The target is a STAS/SEC14 domain-containing protein from Gammaproteobacteria.

Target sequence: MAIEFGLEEASNIFLINVSKKLGIEELIHAQGKCESTIKAVGNIKILIVLSDFQGWEKAQGWEDISFAEKNDAYIDKIAIVGDKERWEDLIHAFTTKGLRPVPIEFFGETEISAARGWLVDGDKDKDATKY

Starting minibinder sequence: SVEERFLALAKELMNSKDVNLVQIGGIALQTYMDDPELVDELLEDLEEIKETAKTIKEARKAIKEFTRKYWGENQ

Predicted starting complex, target first:
């Protein structure tokens, strides 16, 4: 199981790649790096790419929403790319999409360009309303 | 069928306003996907949770017990 992450600085997209099973310790580590990134650059967008995703490690603690409670004000949008038919409902449950102010959208495996476009679309609308 | 009733109840919980019930629904659905033979037991547990976990405090207790039963010691 592997999780990799990094910031795409031109767009402030924090990219997270998840393969196989998502482990809770690896998630906590990625969340910490995400917090450090927010402190360094301000508001970010998050792009999560699921590759050969097999679900969540059987562990306690998935219900801890403290990262979201602390950081959602600094996250503009979250896009998830993966096998939509298989994972969308579970991803919405584990991200608690219905209970968060952050827009969260799921895109199919071939739609990463659409996901990236969606992530930055609000920037244009925000700037336009200023004028 | 039991499967249909389970899937409907799991989805109902995943749409709850209580994050603990949302997560119970998610854990239940993932557990069913891994081990479909557990569906009868999962449904009984979800039905009990729906009947007894009416407050946030009760839902917090329920998710701890549910996660321990299905995702606890036998990873």
């Amino acid at each position: 199981m592997a999780i990799e992450f990094g910031l795409e600085e031109a767009s402030n997209i924090f990219l997270i790649n998840v393969s196989k099973k998502l482990g809770i310790e690896e998630l906590i580590h990625a969340q910490g790096k995400c917090e450090s990134t927010i402190k360094a650059v301000g508001n970010i967008k998050i792009l999560i790419v699921l590759s050969d995703f097999q679900g969540w490690e059987k562990a306690q603690g998935w219900e801890d929403i403290s990262f979201a409670e602390k950081n959602d004000a600094y996250i503009d949008k979250i896009a998830i790319v993966g096998d939509k038919e298989r994972w969308e409902d579970l991803i919405h449950a584990f991200t608690t999409k219905g209970l968060r102010p952050v827009p969260i959208e799921f895109f199919g495996e071939t739609e990463i360009s659409a996901a990236r476009g969606w992530l930055v679309d609000g920037d244009k609308d925000k700037d336009a309303t200023k004028y | 069928s039991v499967e249909e009733r389970f899937l409907a109840l799991a989805k109902e919980l995943m749409n709850s306003k209580d994050v603990n019930l949302v997560q119970i629904g998610g854990i239940a659905l993932q557990t069913y996907m891994d081990d479909p033979e557990l569906v009868d037991e999962l449904l009984e547990d979800l039905e009990e949770i729906k009947e007894t976990a009416k407050t946030i405090k009760e839902a917090r207790k329920a998710i701890k017990e549910f996660t321990r039963k299905y995702w606890g010691e036998n990873q």

All structures and outcomes here are computed rather than measured, so every statement about binding is a prediction from a modeled interface.

## Positions 19 and 71

What happens when the binder takes valine 19 to lysine and tryptophan 71 to phenylalanine? Val19, in helix 2, rests against the target's Ile65 and Thr96, while Trp71, in helix 4, meets its Trp56, Lys58, Trp62 and Phe94.

Predicted binding is weaker, so the starting design remains the incumbent, the best so far. Lys19 keeps valine's partners. Phe71 gains a backbone hydrogen bond with the target's Ala59 but loses Trp56. The smaller ring or the new charge beside a hydrophobic residue could be responsible.

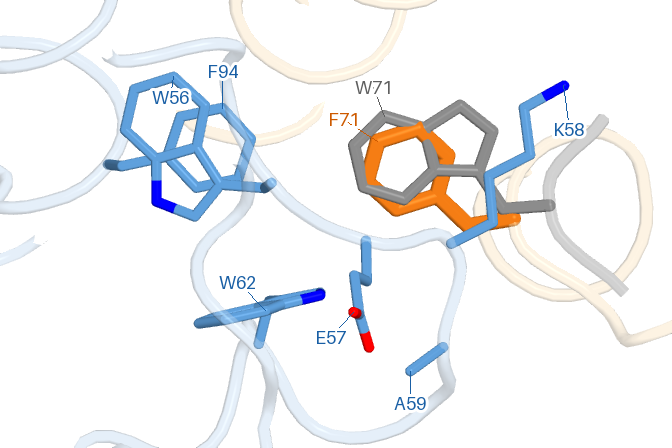
Tryptophan 71 to phenylalanine, with the old side chain gray, the new one orange, and target residues including Trp56, Trp62 and Phe94 blue. Each close-up shows one of several predicted models, with close polar atoms joined by dashes; some don't hold up in repeat predictions, and the text doesn't count them.

## Positions 33 and 63

How does the binder fare with methionine 33 to valine and isoleucine 63 to histidine? Met33, in helix 2, contacts the target's Arg86 and Leu90. Ile63, in helix 4, lies against the target's Glu63.

This mutant comes out behind in the prediction. His63 keeps its partner, but Val33 loses Leu90 and only grazes Arg86. Valine may be too short, though the histidine could also contribute.

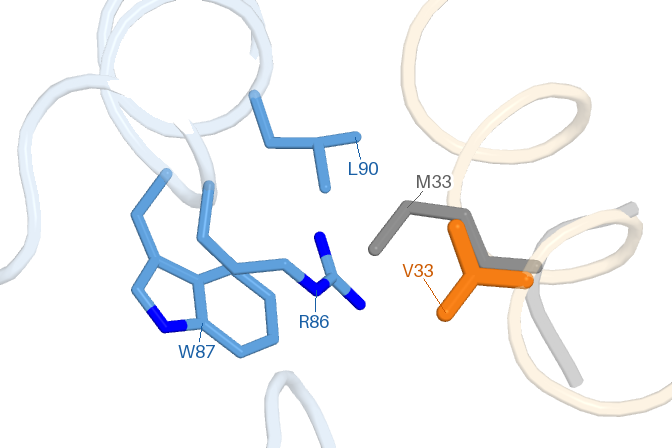
Methionine 33 to valine, near the target's Arg86, Trp87 and Leu90.

## Positions 22 and 27

What comes of valine 22 to isoleucine with isoleucine 27 to valine? These binder residues, both in helix 2, touch the target's Ala93 and Phe94 respectively.

Predicted affinity rises, and the mutant becomes the incumbent. Ile22 reaches the target's Leu99 as well as Ala93, and Val27 still meets Phe94. The added hydrophobic contact might help, but neither mutation is tested alone.

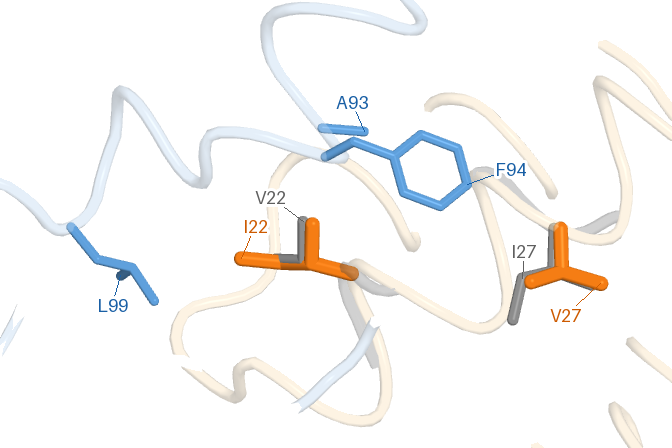
Valine 22 to isoleucine and isoleucine 27 to valine, with the target's Ala93, Phe94 and Leu99.

## Position 23

What does glutamine 23 to phenylalanine do? The binder's Gln23, in helix 2, contacts the target's Glu63 and Phe94 and hydrogen-bonds to the backbone of Ala93.

Predicted binding is much stronger, and Phe23 is carried forward. The ring gives up the hydrogen bond but nestles among the target's Trp62, Glu63, Ile65, Phe94 and Thr96. Burying a nonpolar side chain in this largely hydrophobic patch probably outweighs the lost bond.

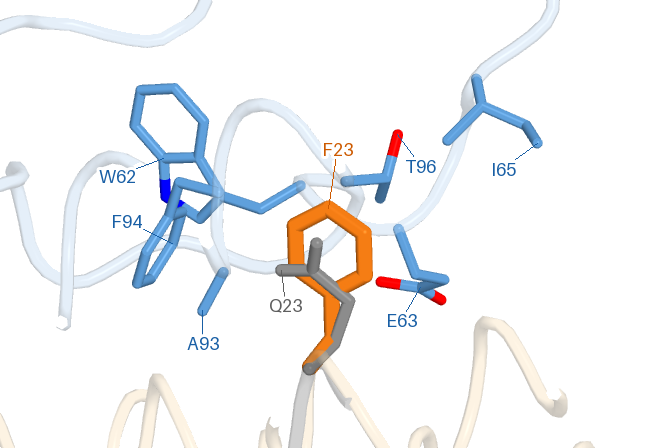
Glutamine 23 to phenylalanine, among the target's Trp62, Glu63, Ile65, Phe94 and Thr96.

## Position 64

Does lysine 64 to arginine matter? The binder's Lys64, in helix 4, only brushes the target's Glu63.

Predicted affinity holds steady, and the incumbent stays. Arginine keeps both the positive charge and the marginal contact, which likely makes the two interchangeable here.

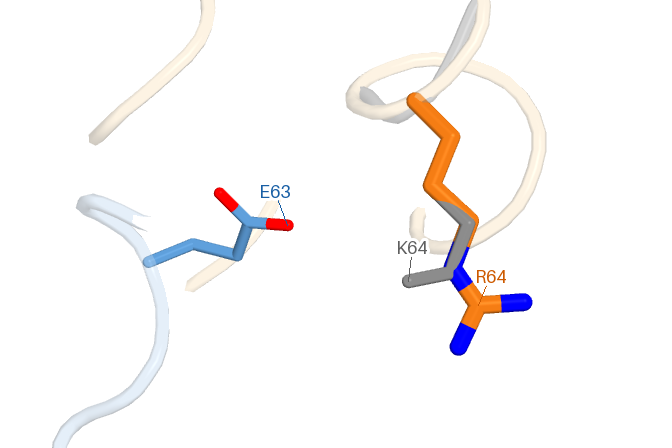
Lysine 64 to arginine, beside the target's Glu63.

## Position 37

What follows from glutamate 37 to lysine? Glu37, in the binder's helix 3, has no lasting contact with the target.

The prediction is essentially unchanged, and the mutation is dropped. Lys37 finds no steady partner either. The binder's Asp35 loses its salt bridge to the target's Lys58 at no evident cost, suggesting that this pairing is dispensable.

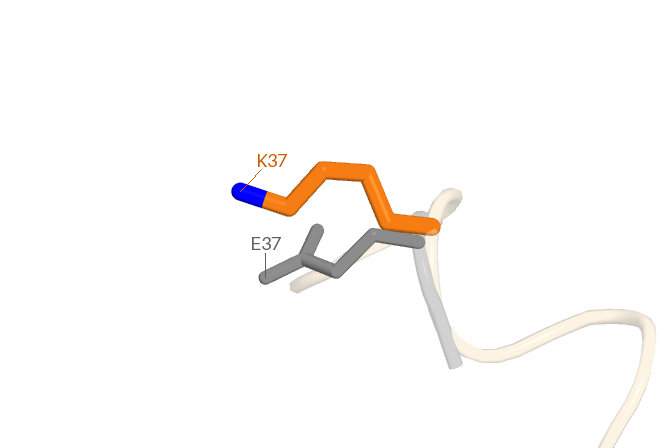
Glutamate 37 to lysine, with no target residue near enough to draw.

## Positions 20 and 26

What about asparagine 20 to glutamate plus glycine 26 to tyrosine? In the binder's helix 2, Asn20 grazes the target's Glu63, and Gly26 lies just within reach of its Leu90, Ala93 and Phe94.

Predicted affinity falls sharply. Tyr26 hydrogen-bonds to the target's Trp56 and presses against Leu90 and Phe94, yet salt bridges to its Lys21, Lys58 and Asp89 disappear. The bulky ring may wedge the helix out of place. Glu20, which has no steady contact, may also be repelled by the target's Glu63.

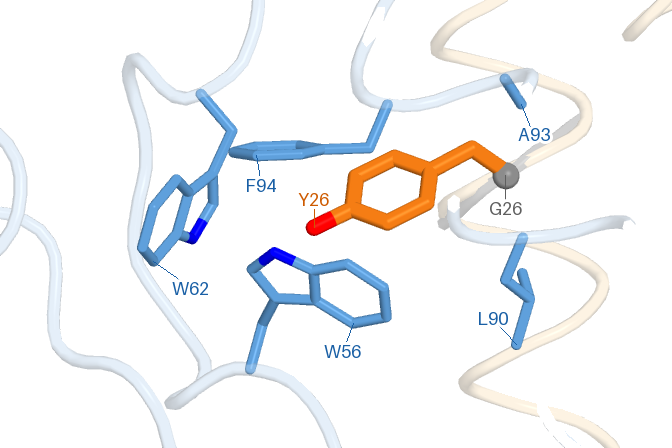
Glycine 26 to tyrosine, near the target's Trp56, Leu90 and Phe94.

## Positions 23, 35 and 68

How do phenylalanine 23 to methionine, aspartate 35 to glutamate and arginine 68 to methionine combine? The binder's Phe23 fills the patch around the target's Trp62 and Phe94. Its loop residue Asp35 pairs with the target's Lys58, and Arg68, in helix 4, skims Gln60.

The mutant draws level in the prediction and is not kept. Met23 retains the target's Trp62, Glu63 and Phe94, while Glu35 and Met68 preserve their predecessors' contacts. A flexible hydrophobic chain apparently can replace the ring.

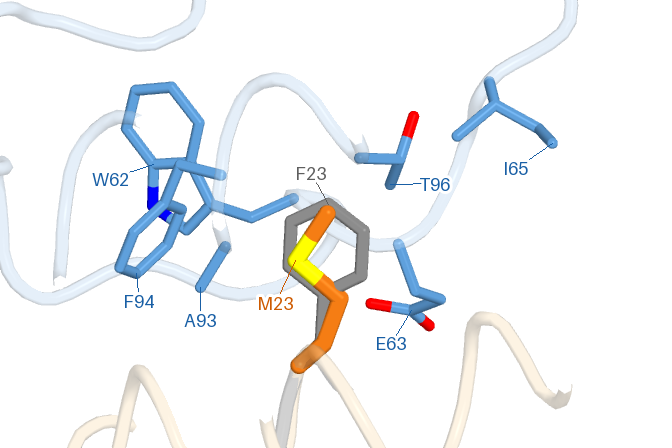
Phenylalanine 23 to methionine, with the target's Trp62, Glu63 and Phe94.

## Positions 5, 22 and 68

What results from arginine 5 to glutamate, isoleucine 22 to valine and arginine 68 to lysine? The binder's Arg5, in helix 1, has no steady partner. Ile22 touches the target's Ala93 and Leu99, and Arg68 grazes its Gln60.

Predicted binding is about the same, so the incumbent stands. Glu5 and Lys68 remain peripheral, and Val22 loses the target's Leu99. That casts doubt on this contact as the source of the earlier gain.

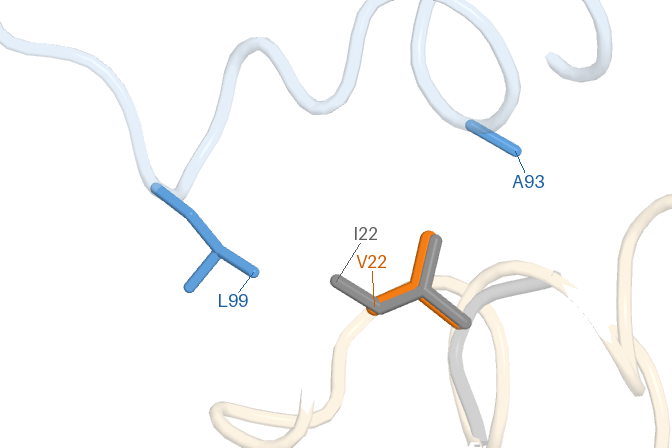
Isoleucine 22 to valine, beside the target's Ala93 and Leu99.

## Position 68

What does arginine 68 to lysine do alone? The binder's Arg68 makes only glancing contact with the target's Gln60.

The prediction hardly moves, and arginine stays. Lys68 is equally marginal. The binder's Asp34 switches its salt bridge from the target's Lys21 to Lys58, suggesting that these surface pairings trade easily.

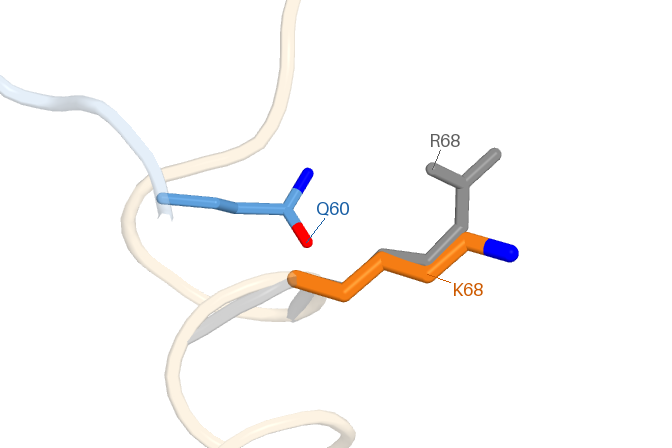
Arginine 68 to lysine, next to the target's Gln60.

## Positions 26, 68 and 71

Where do glycine 26 to valine, arginine 68 to alanine and tryptophan 71 to glutamate lead? The binder's Gly26 skims the target's Leu90, Ala93 and Phe94, and Arg68 skims Gln60. Trp71 lies against the target's Trp56, Lys58, Trp62 and Phe94.

The mutant comes out behind in the prediction. Val26 meets the target's Leu90 and Ala93, and Ala68 stays marginal. Glu71 keeps Lys58 and hydrogen-bonds to the backbone of Ala59, but loses every aromatic partner. That loss is a likely cause, although valine may also crowd position 26.

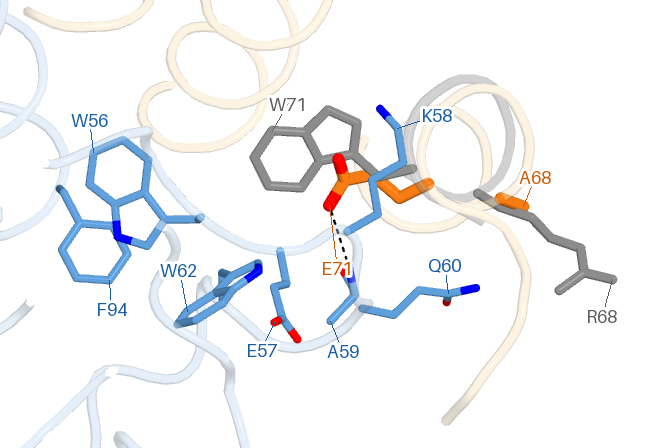
Tryptophan 71 to glutamate and arginine 68 to alanine, with the target's Trp56, Lys58, Gln60, Trp62 and Phe94.

## Position 23 revisited

What is the effect of phenylalanine 23 to tyrosine? The binder's Phe23 contacts the target's Trp62, Glu63, Ile65, Phe94 and Thr96.

Predicted affinity stays level, and phenylalanine remains. Tyr23 loses the target's Ile65 and adds a hydrogen bond to the backbone of Phe94. The ring seems to do the work, with no net benefit from the hydroxyl.

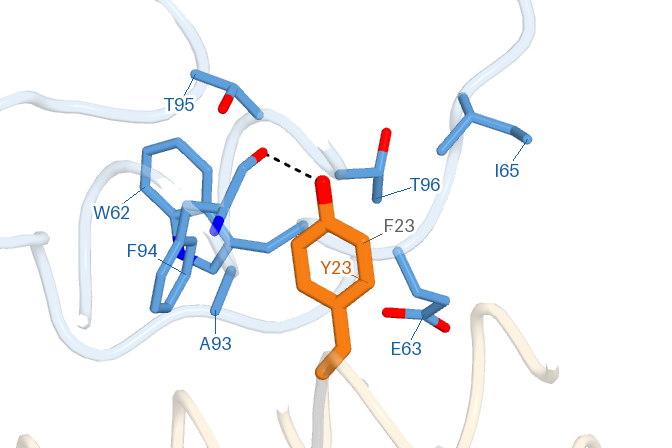
Phenylalanine 23 to tyrosine, among the target's Trp62, Ile65, Phe94 and Thr96.

## Positions 23, 30 and 71

What happens with phenylalanine 23 to glutamine, glutamine 30 to leucine and tryptophan 71 to histidine? The binder's Phe23 and Trp71 both lean on the target's Trp62 and Phe94. Gln30, in helix 2, lightly touches target residues including Trp56, Trp87 and Leu90.

Predicted binding is far weaker. The model cannot place this mutant reliably, so its contacts are unknown. Making both aromatic anchors more polar is a plausible cause, consistent with glutamine's earlier showing at position 23.

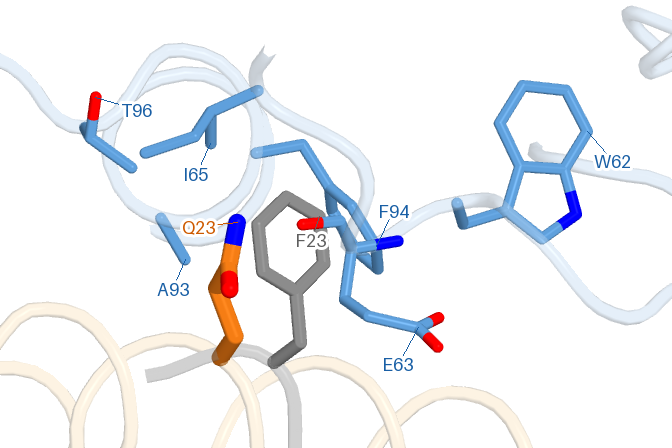
Phenylalanine 23 to glutamine, with the target's Trp62, Glu63 and Phe94.

## Positions 23 and 75

How does phenylalanine 23 to leucine fare alongside glutamine 75 to methionine? The binder's Phe23 spans the target's Trp62, Glu63, Ile65, Phe94 and Thr96, while its terminal Gln75 brushes Lys58.

The prediction is a tie, leaving the incumbent in place. Met75 has no steady contact. Leu23, like methionine, holds the target's Trp62, Glu63 and Phe94, so covering these with a sizable nonpolar group appears sufficient.

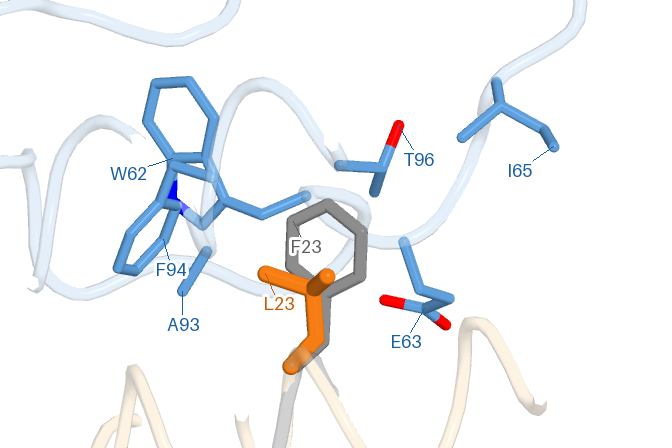
Phenylalanine 23 to leucine, near the target's Trp62, Glu63 and Phe94.

## Positions 19, 26 and 27

What comes of valine 19 to alanine, glycine 26 to alanine and valine 27 to isoleucine? The binder's Val19 rests on the target's Ile65. Gly26 skims the target's Leu90, Ala93 and Phe94, and Val27 now just reaches Phe94.

Predicted binding is stronger, and all three mutations enter the incumbent. Ala26 sits against the target's Phe94, while Ala19 and Ile27 make only light contacts. A methyl at position 26 may fill a small gap, and alanine favors a helix more than glycine or valine does. The credit cannot be divided among the mutations.

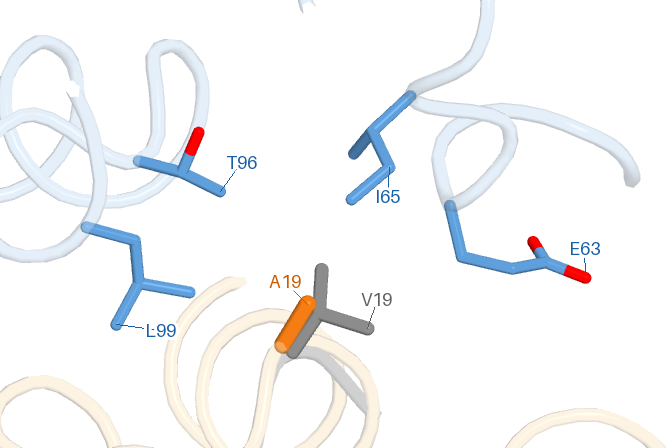
Valine 19 to alanine, beside the target's Glu63, Ile65, Thr96 and Leu99.

## Positions 11 and 30

What do lysine 11 to leucine and glutamine 30 to proline bring? The binder's Lys11, in helix 1, grazes the target's Asp89. Gln30 lightly touches the target's Gln54, Gly55, Trp56, Trp87 and Leu90.

The mutant comes out far behind in the prediction. Neither new residue has a steady contact. Proline cannot donate a backbone hydrogen bond and probably distorts helix 2, which carries much of the interface. Losing the positive charge near the target's Asp89 may add to the cost.

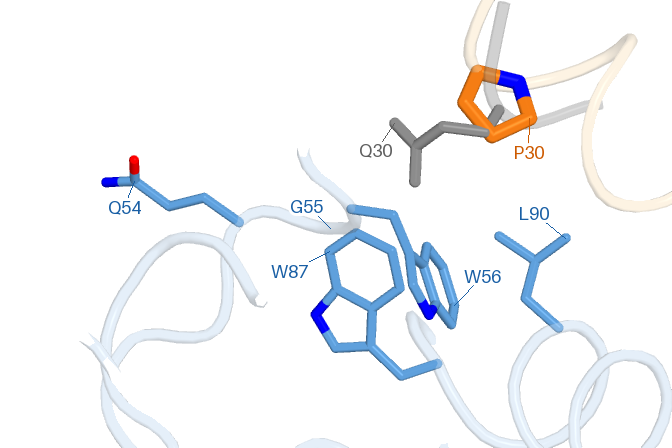
Glutamine 30 to proline, near the target's Gln54, Trp56, Trp87 and Leu90.

## Positions 22 and 63

What follows from isoleucine 22 to valine with isoleucine 63 to leucine? The binder's Ile22 contacts the target's Ala93 and Leu99, and Ile63 contacts the target's Glu63.

Predicted affinity is much the same, and neither mutation is kept. Leu63 retains its partner. Val22 again gives up the target's Leu99 without apparent cost, so either branched residue seems to suit this spot.

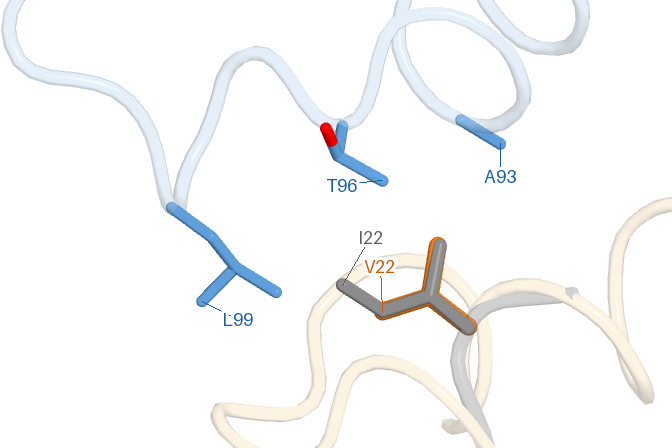
Isoleucine 22 to valine, with the target's Ala93, Thr96 and Leu99.

## Position 22

What does isoleucine 22 to tryptophan do? The binder's Ile22 sits against the target's Ala93 and Leu99.

Predicted affinity falls steeply. Trp22 hydrogen-bonds to the backbone of the target's Ala93 and spreads across Thr96, Lys97, Gly98 and Leu99. However, the binder's Phe23, Met33 and Trp71 lose the target's Ile65, Trp87 and Trp56 respectively. The large ring probably shifts the whole binder, trading fit elsewhere for local contact.

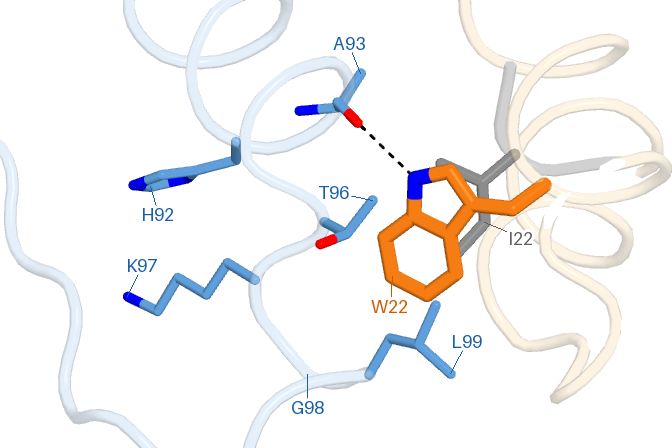
Isoleucine 22 to tryptophan, near the target's Ala93, Thr96, Lys97, Gly98 and Leu99.

## Positions 34 and 63

How does the binder respond to aspartate 34 to leucine and isoleucine 63 to leucine? Asp34, ending helix 2, brushes the target's Lys21 and Lys58, while Ile63 lies against the target's Glu63.

Predicted binding is essentially unchanged, so the incumbent stays. Leu34 only grazes the target's Lys58, and Leu63 keeps its contact. The charge at position 34 appears to contribute little.

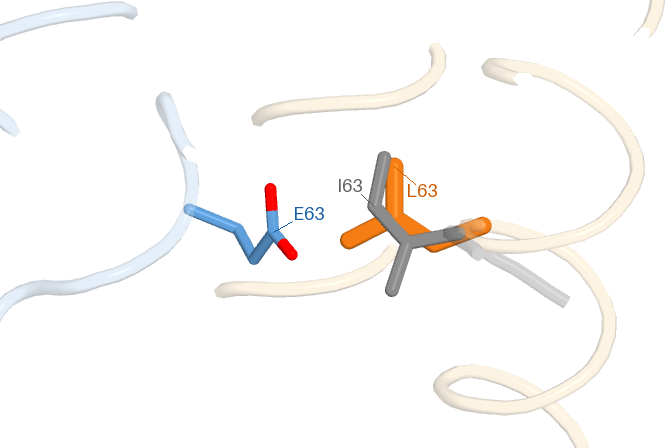
Isoleucine 63 to leucine, beside the target's Glu63.

## What the predictions favor

The best design overall carries valine 19 to alanine, valine 22 to isoleucine, glutamine 23 to phenylalanine and glycine 26 to alanine, with position 27 back at isoleucine. Its modeled interface is confident, and its predicted binding is far stronger than the starting design's.

Final sequence: SVEERFLALAKELMNSKDANLIFIGAIALQTYMDDPELVDELLEDLEEIKETAKTIKEARKAIKEFTRKYWGENQ

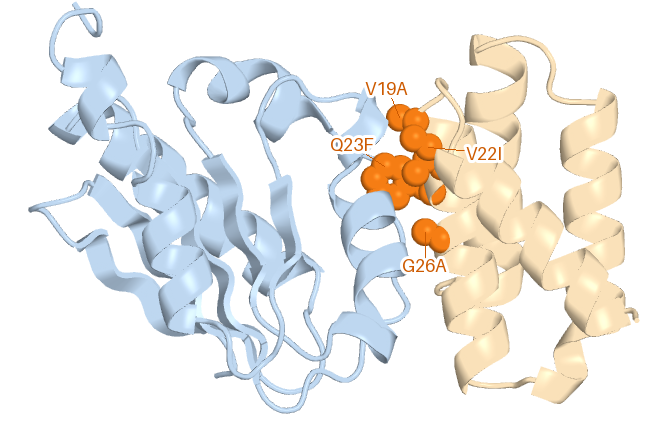
The final complex, with the target pale blue, the binder pale orange and side chains that differ from the start as orange spheres.

The predictions favor hydrophobic coverage of the target's Trp62 and Phe94. Binder position 23 is the clearest case: phenylalanine far outdoes glutamine, and tyrosine, methionine and leucine serve comparably. Tryptophan appears preferred at 71, where it also reaches the target's Trp56, though every replacement comes with other mutations.

Along the target's helical surface, the predictions favor a close fit: valine or isoleucine at binder position 22 and, less certainly, alanine at 26. The binder's Met14 covers the target's Ala93, and Leu29 and Met33 cover Leu90. Beside the target's Glu63, isoleucine or leucine suits binder position 63.

The predictions disfavor tryptophan at binder position 22. Evidence from combined mutations also argues against bulk at 26, proline at 30, valine at 33 and polar replacements at 71. Peripheral positions such as 5, 34, 37, 68 and 75 tolerate the changes tried, and surface salt bridges appear to matter less than well-fitted hydrophobic side chains.